# Recognizing a mixed polar and hydrophobic surface on an OsmC-like protein

A surface that mixes charged and hydrophobic groups poses two problems at once. A partner must cover the nonpolar patches closely, yet leave no charge buried without compensation. The site studied here, on an OsmC-like protein from Bacillota, is of this kind, and its partner is a 91-residue minibinder.

Target sequence: MNNIIKNKIVKTSISLEEYIPFKVLIDRKNEPVKYLSYSKDKTSLLEIAVGITSCFISRITLLLSKEYDINNDRLNIDGYEIGDLIINDELKSSCSYFKTHLYEDGIKIVILEEKVFKYIKMDRLYVGLSELNNIVEICLCQLTPDEVKHIKNELDHQ

Starting binder: MSKYWPLYDEAENLEGYDPEGVKRIMGSIDYPEESLKNDSKEDLEVAIKILERLLKMAEEEGKIILTKREIRVIRKSIEKLKKILKEKEKQ

Predicted structure:
């Protein structure tokens, strides 16, 4: 079961380089990582890097999502806790079921078809958790028009 | 020992046209300069070696196929890594 650390301010940055739709870099001490990987038939690839020692999320990378939808609305997250997340679940690859939703000012990656019980906010990154603290979705919010345009361009060049 | 050595093996195992494999390698190496400044000289050197290996496998050995875009982003990443490595050698 993943554990929540409440009231911790966690700094993140969003890296928008050519070729990769986005990376979220979380300010952590350097350490080796293991990956939660979500992929399907060379059409989708999402990686969540987790520190081997700390069990904190270090990075989240959307590498490939050939299918995505566009929502002509803003991505609003009502109700969140400022904090951090310790990953205690098994680190394994799985057949991906994630869906990518692009918004006017954000992007949402839905990993599980479950109800989100709470969101953990780390800067512009919101991690949606189930009642059992399983990761349900990853959201980047309050993206600028240029940031959204970059992500869309890279998604379209896949 | 560099954190990047497992990626060298991953690169060596690529065959033919494998954009998912190339994306995994590039996703693990190609970071903003601010982040790369935290890597050791050894890490930067191994990262460069991996990317140069991909180019050699495509351009000289015919073992893999890279698109023009992939070649361009790989070369651009190598230039970035070499720049940071050179800056570290001055410190």
């Amino acid at each position: 079961m993943n554990n929540i650390i409440k009231n911790k301010i966690v700094k993140t940055s969003i890296s928008l380089e050519e070729y990769i739709p986005f990376k979220v870099l979380i300010d952590r001490k350097n350490e080796p990582v293991k990956y939660l990987s979500y992929s399907k038939d060379k059409t989708s690839l999402l990686e969540i890097a987790v520190g081997i020692t700390s069990c904190f999320i270090s990075r989240i990378t959307l590498l490939l999502s050939k299918e995505y939808d566009i929502n002509n609305d803003r991505l609003n997250i009502d109700g969140y806790e400022i904090g951090d997340l310790i990953i205690n679940d098994e680190l394994k690859s799985s057949c991906s079921y994630f869906k990518t939703h692009l918004y006017e000012d954000g992007i949402k990656i839905v990993i599980l078809e479950e109800k989100v019980f709470k969101y953990i906010k780390m800067d512009r990154l919101y991690v949606g958790l189930s009642e059992l603290n399983n990761i349900v979705e990853i959201c980047l919010c309050q993206l600028t028009p240029d940031e959204v345009k970059h992500i869309k361009n890279e998604l379209d060049h896949q | 020992m560099s954190k990047y050595w497992p990626l060298y093996d991953e690169a060596e195992n690529l065959e033919g046209y494998d954009p998912e494999g190339v994306k995994r390698i590039m996703g693990s190496i190609d970071y903003p300069e601010e982040s790369l400044k935290n890597d050791s000289k050894e890490d930067l050197e191994v990262a460069i070696k991996i990317l140069e290996r991909l180019l050699k496998m495509a351009e000289e050995e015919g073992k893999i196929i890279l698109t023009k875009r992939e070649i361009r982003v790989i070369r651009k990443s190598i230039e970035k890594l070499k720049k940071i490595l050179k800056e570290k050698e001055k410190q």

All structures and outcomes here come from computational prediction, and none has been measured at the bench.

The starting binder lays helix 2 against the target's Tyr19, Leu45, Leu63 and Leu64, while the following loop reaches target Lys23, Leu25 and Arg59. Helix 5 presents basic side chains to target Glu17, Glu18 and Glu154. Each candidate is built from, and compared with, the best design so far, called the current lead.

## Glu20Tyr and Arg24Leu

With Glu20Tyr and Arg24Leu, predicted affinity is essentially unchanged, and the starting design remains the lead. Binder Tyr20 keeps the contact with target Leu45 and adds Lys42. Binder Leu24 still touches Leu45 but gives up the salt bridge to target Glu47. That bridge appears dispensable here, although gains elsewhere may mask its loss.

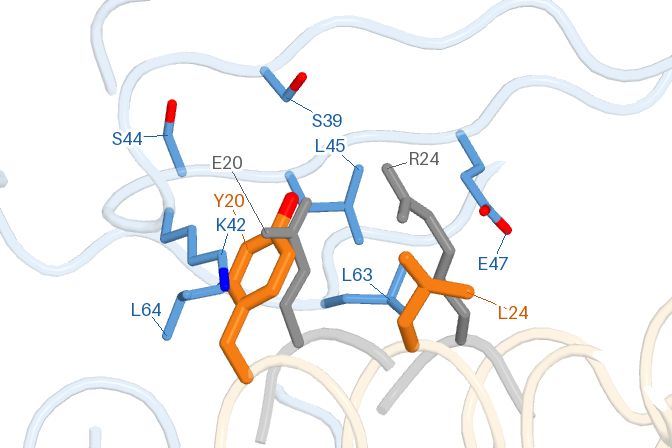
Glu20Tyr and Arg24Leu near target Lys42, Leu45 and Glu47, with old side chains gray, new ones orange and target residues blue. Here and below, any dashes link polar atoms that lie close in one sampled model; only those that persist from model to model count as bonds in the text.

## Glu20Gly and Lys23Met

The candidate carrying Glu20Gly and Lys23Met is far inferior by the score, and no reliable binding arrangement emerges. In the lead, binder Lys23 hydrogen-bonds to the backbone of target Tyr19 and Leu63, which methionine's side chain cannot do. Glycine removes the contact with target Leu45 and may loosen the helix. Either change could be responsible.

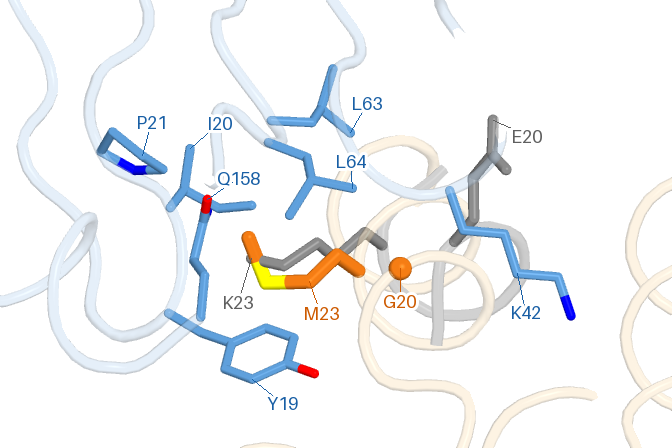
Glu20Gly and Lys23Met with target Tyr19, Lys42, Leu63 and Leu64.

## Pro19Trp and Arg69Thr

Predicted affinity decreases sharply with Pro19Trp and Arg69Thr, and the binder's placement becomes uncertain. Binder Arg69 normally bridges target Glu18 and Glu154 and rests on His157, a role for which threonine lacks both reach and charge. Tryptophan also adds bulk where proline only grazes target Tyr19, so the cause is unresolved.

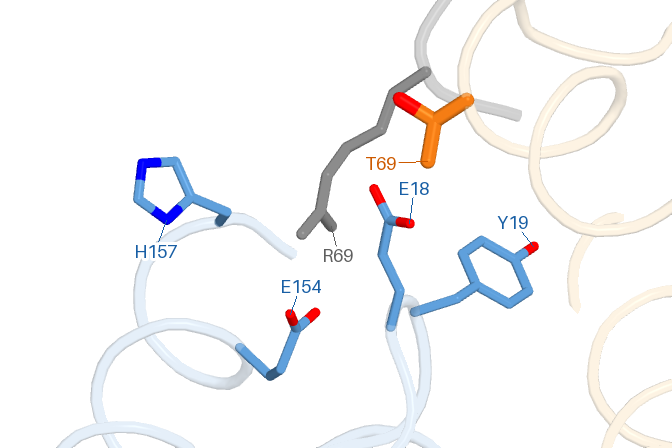
Arg69Thr with target Glu18, Glu154 and His157.

## Pro19Ala and Arg24Ser

Together, Pro19Ala and Arg24Ser are inferior by the score. Binder Ala19, like proline, hardly reaches target Tyr19. Binder Ser24 trades the salt bridge to target Glu47 for a hydrogen bond and no longer covers Leu45. Since the candidate with Leu24 holds its ground, lost packing is a plausible cause, though alanine may contribute.

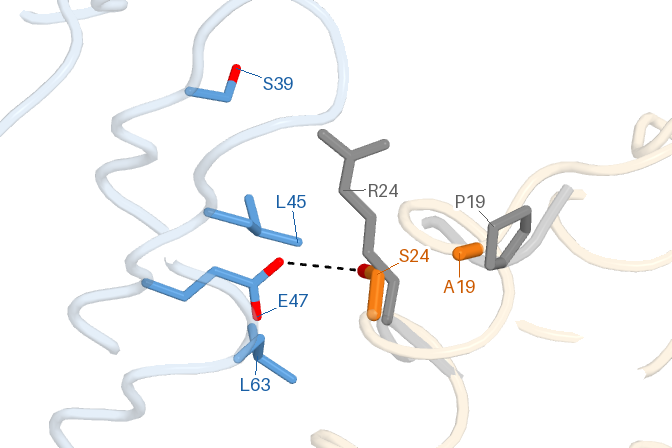
Pro19Ala and Arg24Ser with target Leu45, Glu47 and Leu63.

## Val22Leu

Val22Leu leaves predicted affinity about level and is not retained. Either binder side chain rests against target Tyr19, and the larger one finds no additional partner.

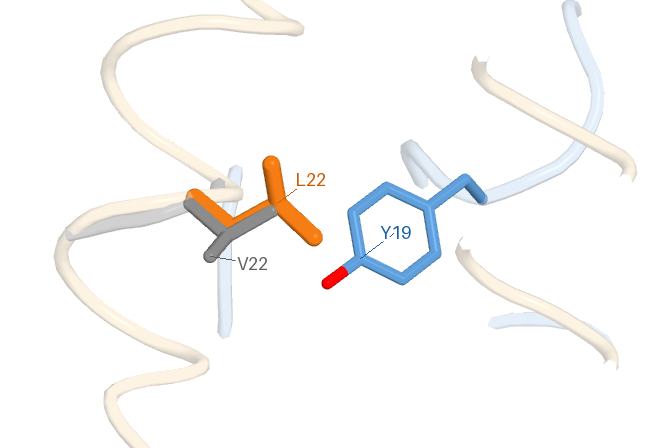
Val22Leu beside target Tyr19.

## Lys23Met and Arg72Asn

Combining Lys23Met with Arg72Asn causes a large decrease in predicted affinity, with no dependable model of the complex. Binder Asn72 cannot form arginine's salt bridge to target Glu18, and binder Met23 again lacks the amine that bonds to the target backbone. Two such results cast suspicion on Lys23Met, but neither isolates it.

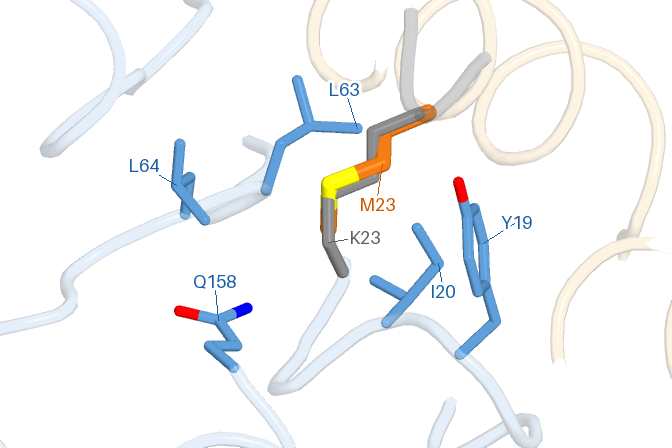
Lys23Met with target Tyr19, Leu63 and Leu64.

## Pro19Ile and Arg24Phe

By the score, Pro19Ile with Arg24Phe is far inferior, and the prediction settles on no convincing orientation. Isoleucine replaces a binder proline at the fringe of the interface, while phenylalanine replaces the arginine spanning target Leu45 and Glu47. A rigid ring may fit there less well than a flexible chain, but there are no new contacts to confirm this.

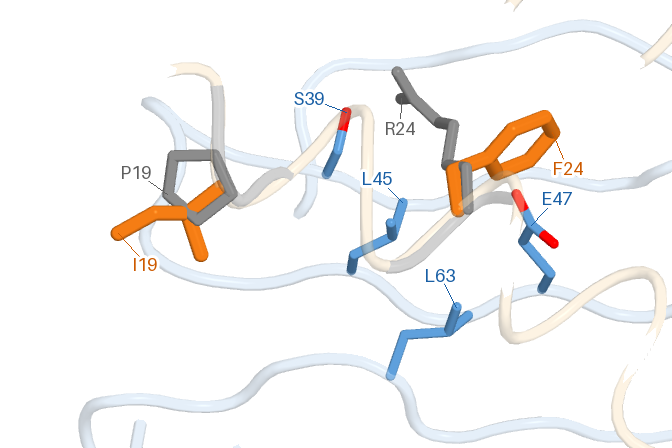
Pro19Ile and Arg24Phe, laid onto the lead's pose, with target Leu45, Glu47 and Leu63.

## Arg24Tyr and Glu70Gly

Predicted affinity decreases steeply for Arg24Tyr with Glu70Gly, which also lacks a trustworthy bound structure. A ring again replaces the binder arginine beside target Leu45 and Glu47. Glycine, meanwhile, removes the side chain with which binder Glu70 both touches and hydrogen-bonds to target Tyr19. Both changes are plausible liabilities.

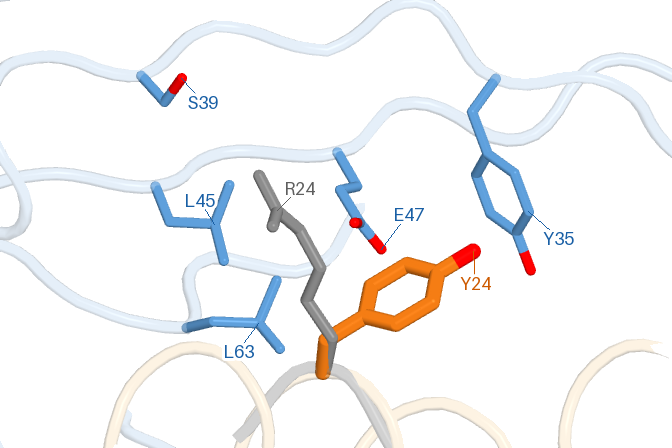
Arg24Tyr, laid onto the lead's pose, with target Tyr35, Leu45 and Glu47.

## Tyr31Phe and Pro32Asp

The pair Tyr31Phe and Pro32Asp is comparable by the score, so the lead stands. Binder Phe31 loses tyrosine's contacts with target Lys23, Leu25 and Arg59 and turns to Glu17. Binder Asp32 keeps touching Leu25 but sits near the like charge of Glu17. New salt bridges from binder Asp30 to target Lys23 and Arg59 may compensate, suggesting an adaptable loop.

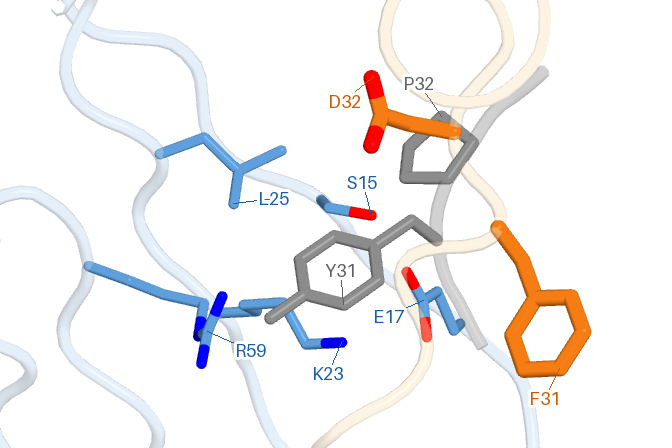
Tyr31Phe and Pro32Asp with target Glu17, Lys23, Leu25 and Arg59.

## Glu20Leu

With Glu20Leu, predicted affinity increases, and this candidate becomes the current lead. Binder Glu20 lies against target Leu45 without forming a salt bridge, whereas leucine touches both Leu45 and Leu64. The likely benefit is that a hydrophobic patch gains a nonpolar cover, with no carboxylate to strip of water.

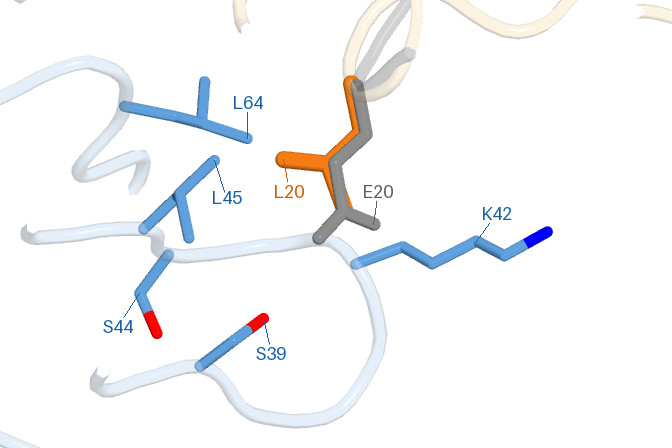
Glu20Leu with target Lys42, Leu45 and Leu64.

## Pro19Ala and Lys76Glu

Against the new lead, Pro19Ala with Lys76Glu is inferior by the score. Binder Ala19 again makes little contact. The reversal at binder position 76 turns a salt bridge with target Glu18 into a meeting of like charges, and binder Tyr31 loses target Leu25. Repulsion is the natural reading, although both candidates containing Ala19 decline.

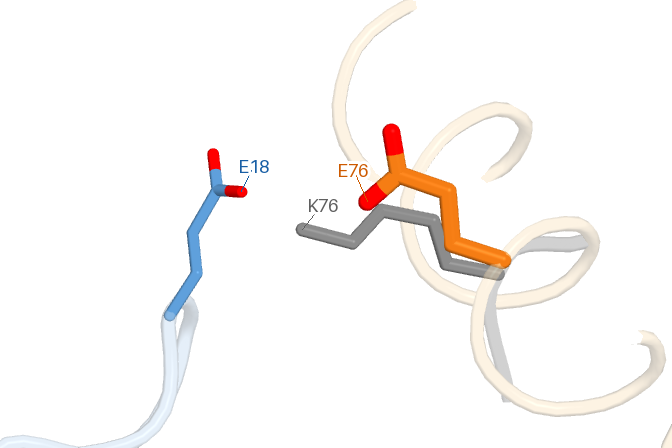
Lys76Glu beside target Glu18.

## Leu20Phe and Ile74Ser

Predicted affinity decreases when Leu20Phe accompanies Ile74Ser. Binder Phe20 keeps target Leu45 and Leu64 and adds Lys42, but binder Val22 loses target Tyr19, and binder Lys23 loses its hydrogen bond to Leu63. Position 74 has no steady target contact in either form, so serine could act by weakening the binder's own packing. Alternatively, the ring may shift helix 2.

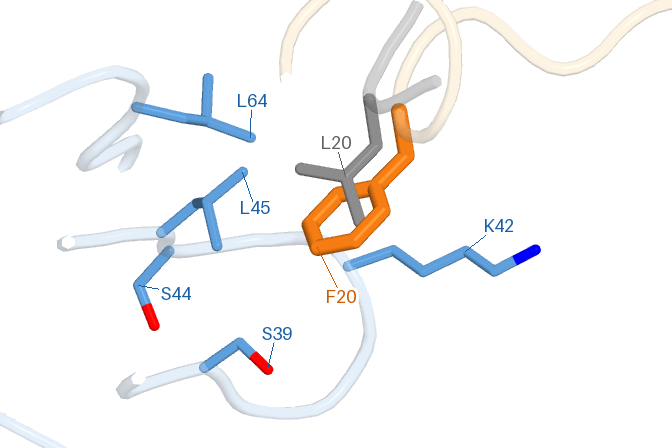
Leu20Phe with target Lys42, Leu45 and Leu64.

## Gly27Val and Ser28Leu

Gly27Val and Ser28Leu give a candidate that is far inferior by the score. Binder Val27 keeps the backbone hydrogen bond to target Lys23 and adds Ile20, Thr61 and Leu63, while binder Leu28 settles against target Tyr35. However, binder Val22 and Lys23 lose contact with target Tyr19 and Leu64, respectively. The added bulk may wedge the helix out of position.

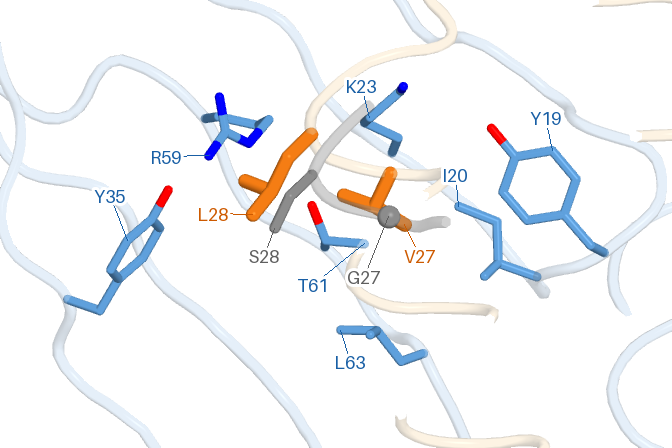
Gly27Val and Ser28Leu with target Ile20, Tyr35, Thr61 and Leu63.

## Glu34Leu

Glu34Leu alone brings a large decrease in predicted affinity, and the binder can no longer be placed with confidence. Binder Glu34, in helix 3, has no persistent target partner, so the contacts do not explain this result.

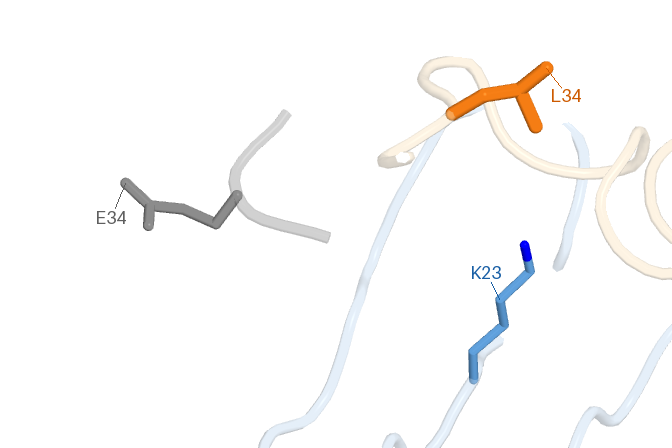
Glu34Leu, laid onto the lead's pose, with target Lys23.

## Met26Asp

The single change Met26Asp is far inferior by the score and yields no credible docking arrangement. Binder Met26 lies against the ring of target Tyr19. Aspartate is shorter and charged, so it probably forfeits that packing while bringing a negative charge toward target Glu17 and Glu18.

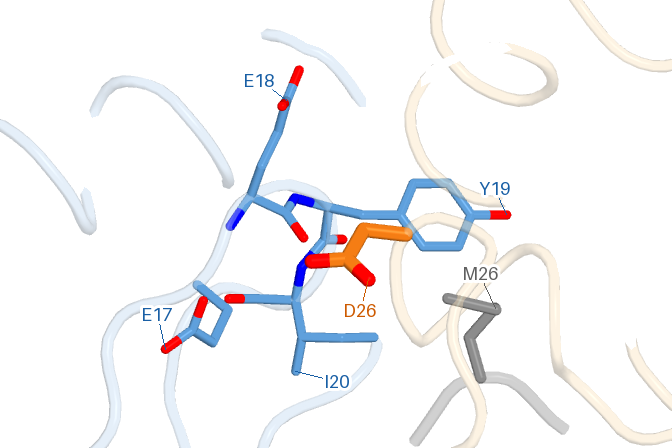
Met26Asp, laid onto the lead's pose, with target Glu17, Glu18 and Tyr19.

## Leu20Met and Gly27Lys

For Leu20Met with Gly27Lys, predicted affinity decreases greatly. Binder Met20 retains leucine's partners and adds target Lys42. Binder Lys27 gains a salt bridge to target Glu17, a hydrogen bond to the Glu18 backbone, and packing against Tyr19 and Ile20. Yet binder Val22 and Val73 lose Tyr19, and binder Lys23 loses Leu64. As with Val27, a larger residue may disturb established packing, though neither is tested alone.

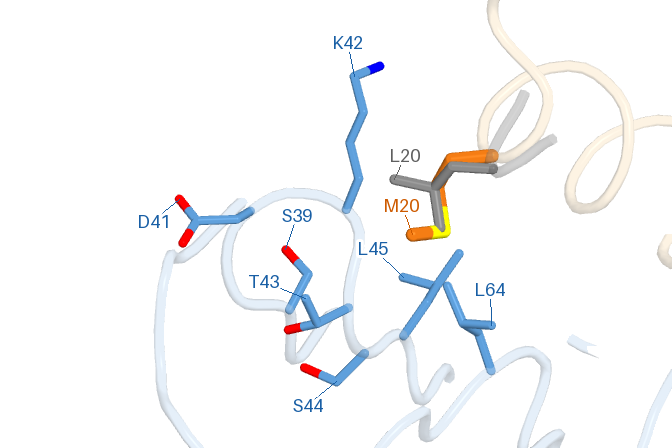
Leu20Met with target Lys42, Leu45 and Leu64.

## Pro19Ile and Val22Leu

Pro19Ile with Val22Leu is superior by the score and becomes the current lead. Binder Ile19 reaches target Leu64, which binder Leu20 and Lys23 now release. Binder Leu22 stays on target Tyr19, while binder Pro32 loses Leu25. Because Val22Leu is neutral in the starting design, isoleucine's hydrophobic contact is the likelier source of the gain. The result also suggests that Phe24 is the problem in the earlier Ile19 candidate, although the backgrounds differ.

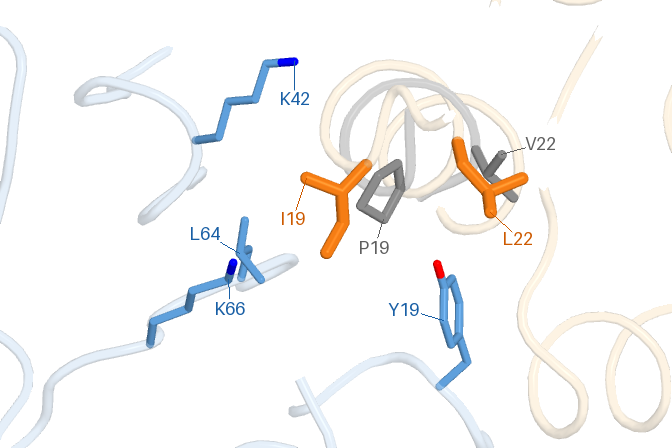
Pro19Ile and Val22Leu with target Tyr19 and Leu64.

## Gly27Ser and Ser28Glu

Predicted affinity increases with Gly27Ser and Ser28Glu, and both are carried forward. Binder Ser27 preserves the backbone hydrogen bond to target Lys23 and adds contact with Ile20 and Leu63. Position 28, previously without a steady partner, now hydrogen-bonds to target Tyr35 and forms a salt bridge with Arg59, despite lying near Glu47. Serine seems small enough to fit where valine and lysine may crowd, but the two changes share the credit.

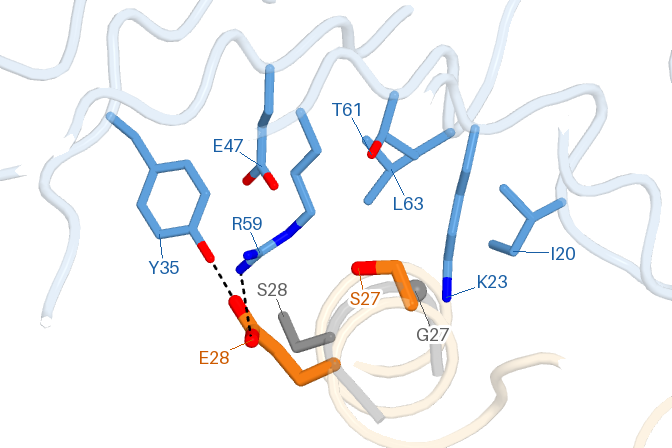
Gly27Ser and Ser28Glu with target Ile20, Tyr35, Glu47, Arg59 and Leu63.

## What the site asks of a binder

The best design carries Pro19Ile, Glu20Leu, Val22Leu, Gly27Ser and Ser28Glu. It is far superior to the starting binder by the score, and its interface is predicted with confidence.

Final binder: MSKYWPLYDEAENLEGYDILGLKRIMSEIDYPEESLKNDSKEDLEVAIKILERLLKMAEEEGKIILTKREIRVIRKSIEKLKKILKEKEKQ

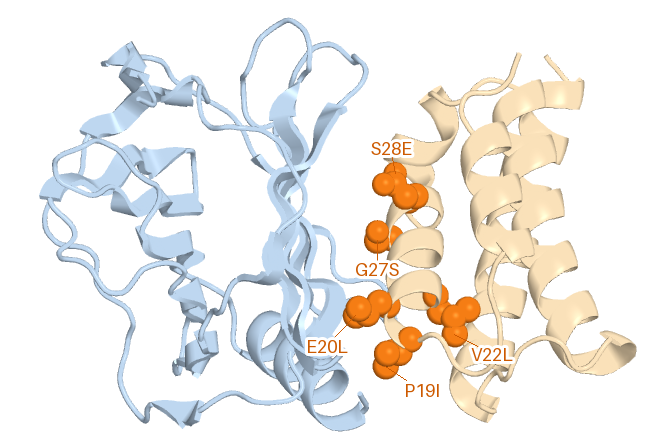
The whole final complex, with the target pale blue, the binder pale orange and side chains that differ from the start as orange spheres.

The predictions favor aliphatic side chains at binder positions 19 and 20, covering target Leu64 and Leu45. They favor keeping Met26, Glu70 and Val73 around target Tyr19, and binder Lys23 as a hydrogen-bond donor to the target backbone. Position 24 seems to suit a nonaromatic chain long enough to reach Leu45. A small residue at 27 works well alongside a glutamate at 28 that engages target Tyr35 and Arg59.

On helix 5, the favored design keeps Arg69, Arg72, Lys76 and Lys80 opposite the target's glutamates, while the loop at binder positions 31 and 32 appears more forgiving. The predictions disfavor aspartate at 26 and leucine at 34. Less certainly, since these come only in pairs, they disfavor alanine at 19, methionine at 23, rings at 24, bulk at 27 and loss of positive charge on helix 5. New contacts appear to help most when they leave the packing around target Tyr19 largely intact.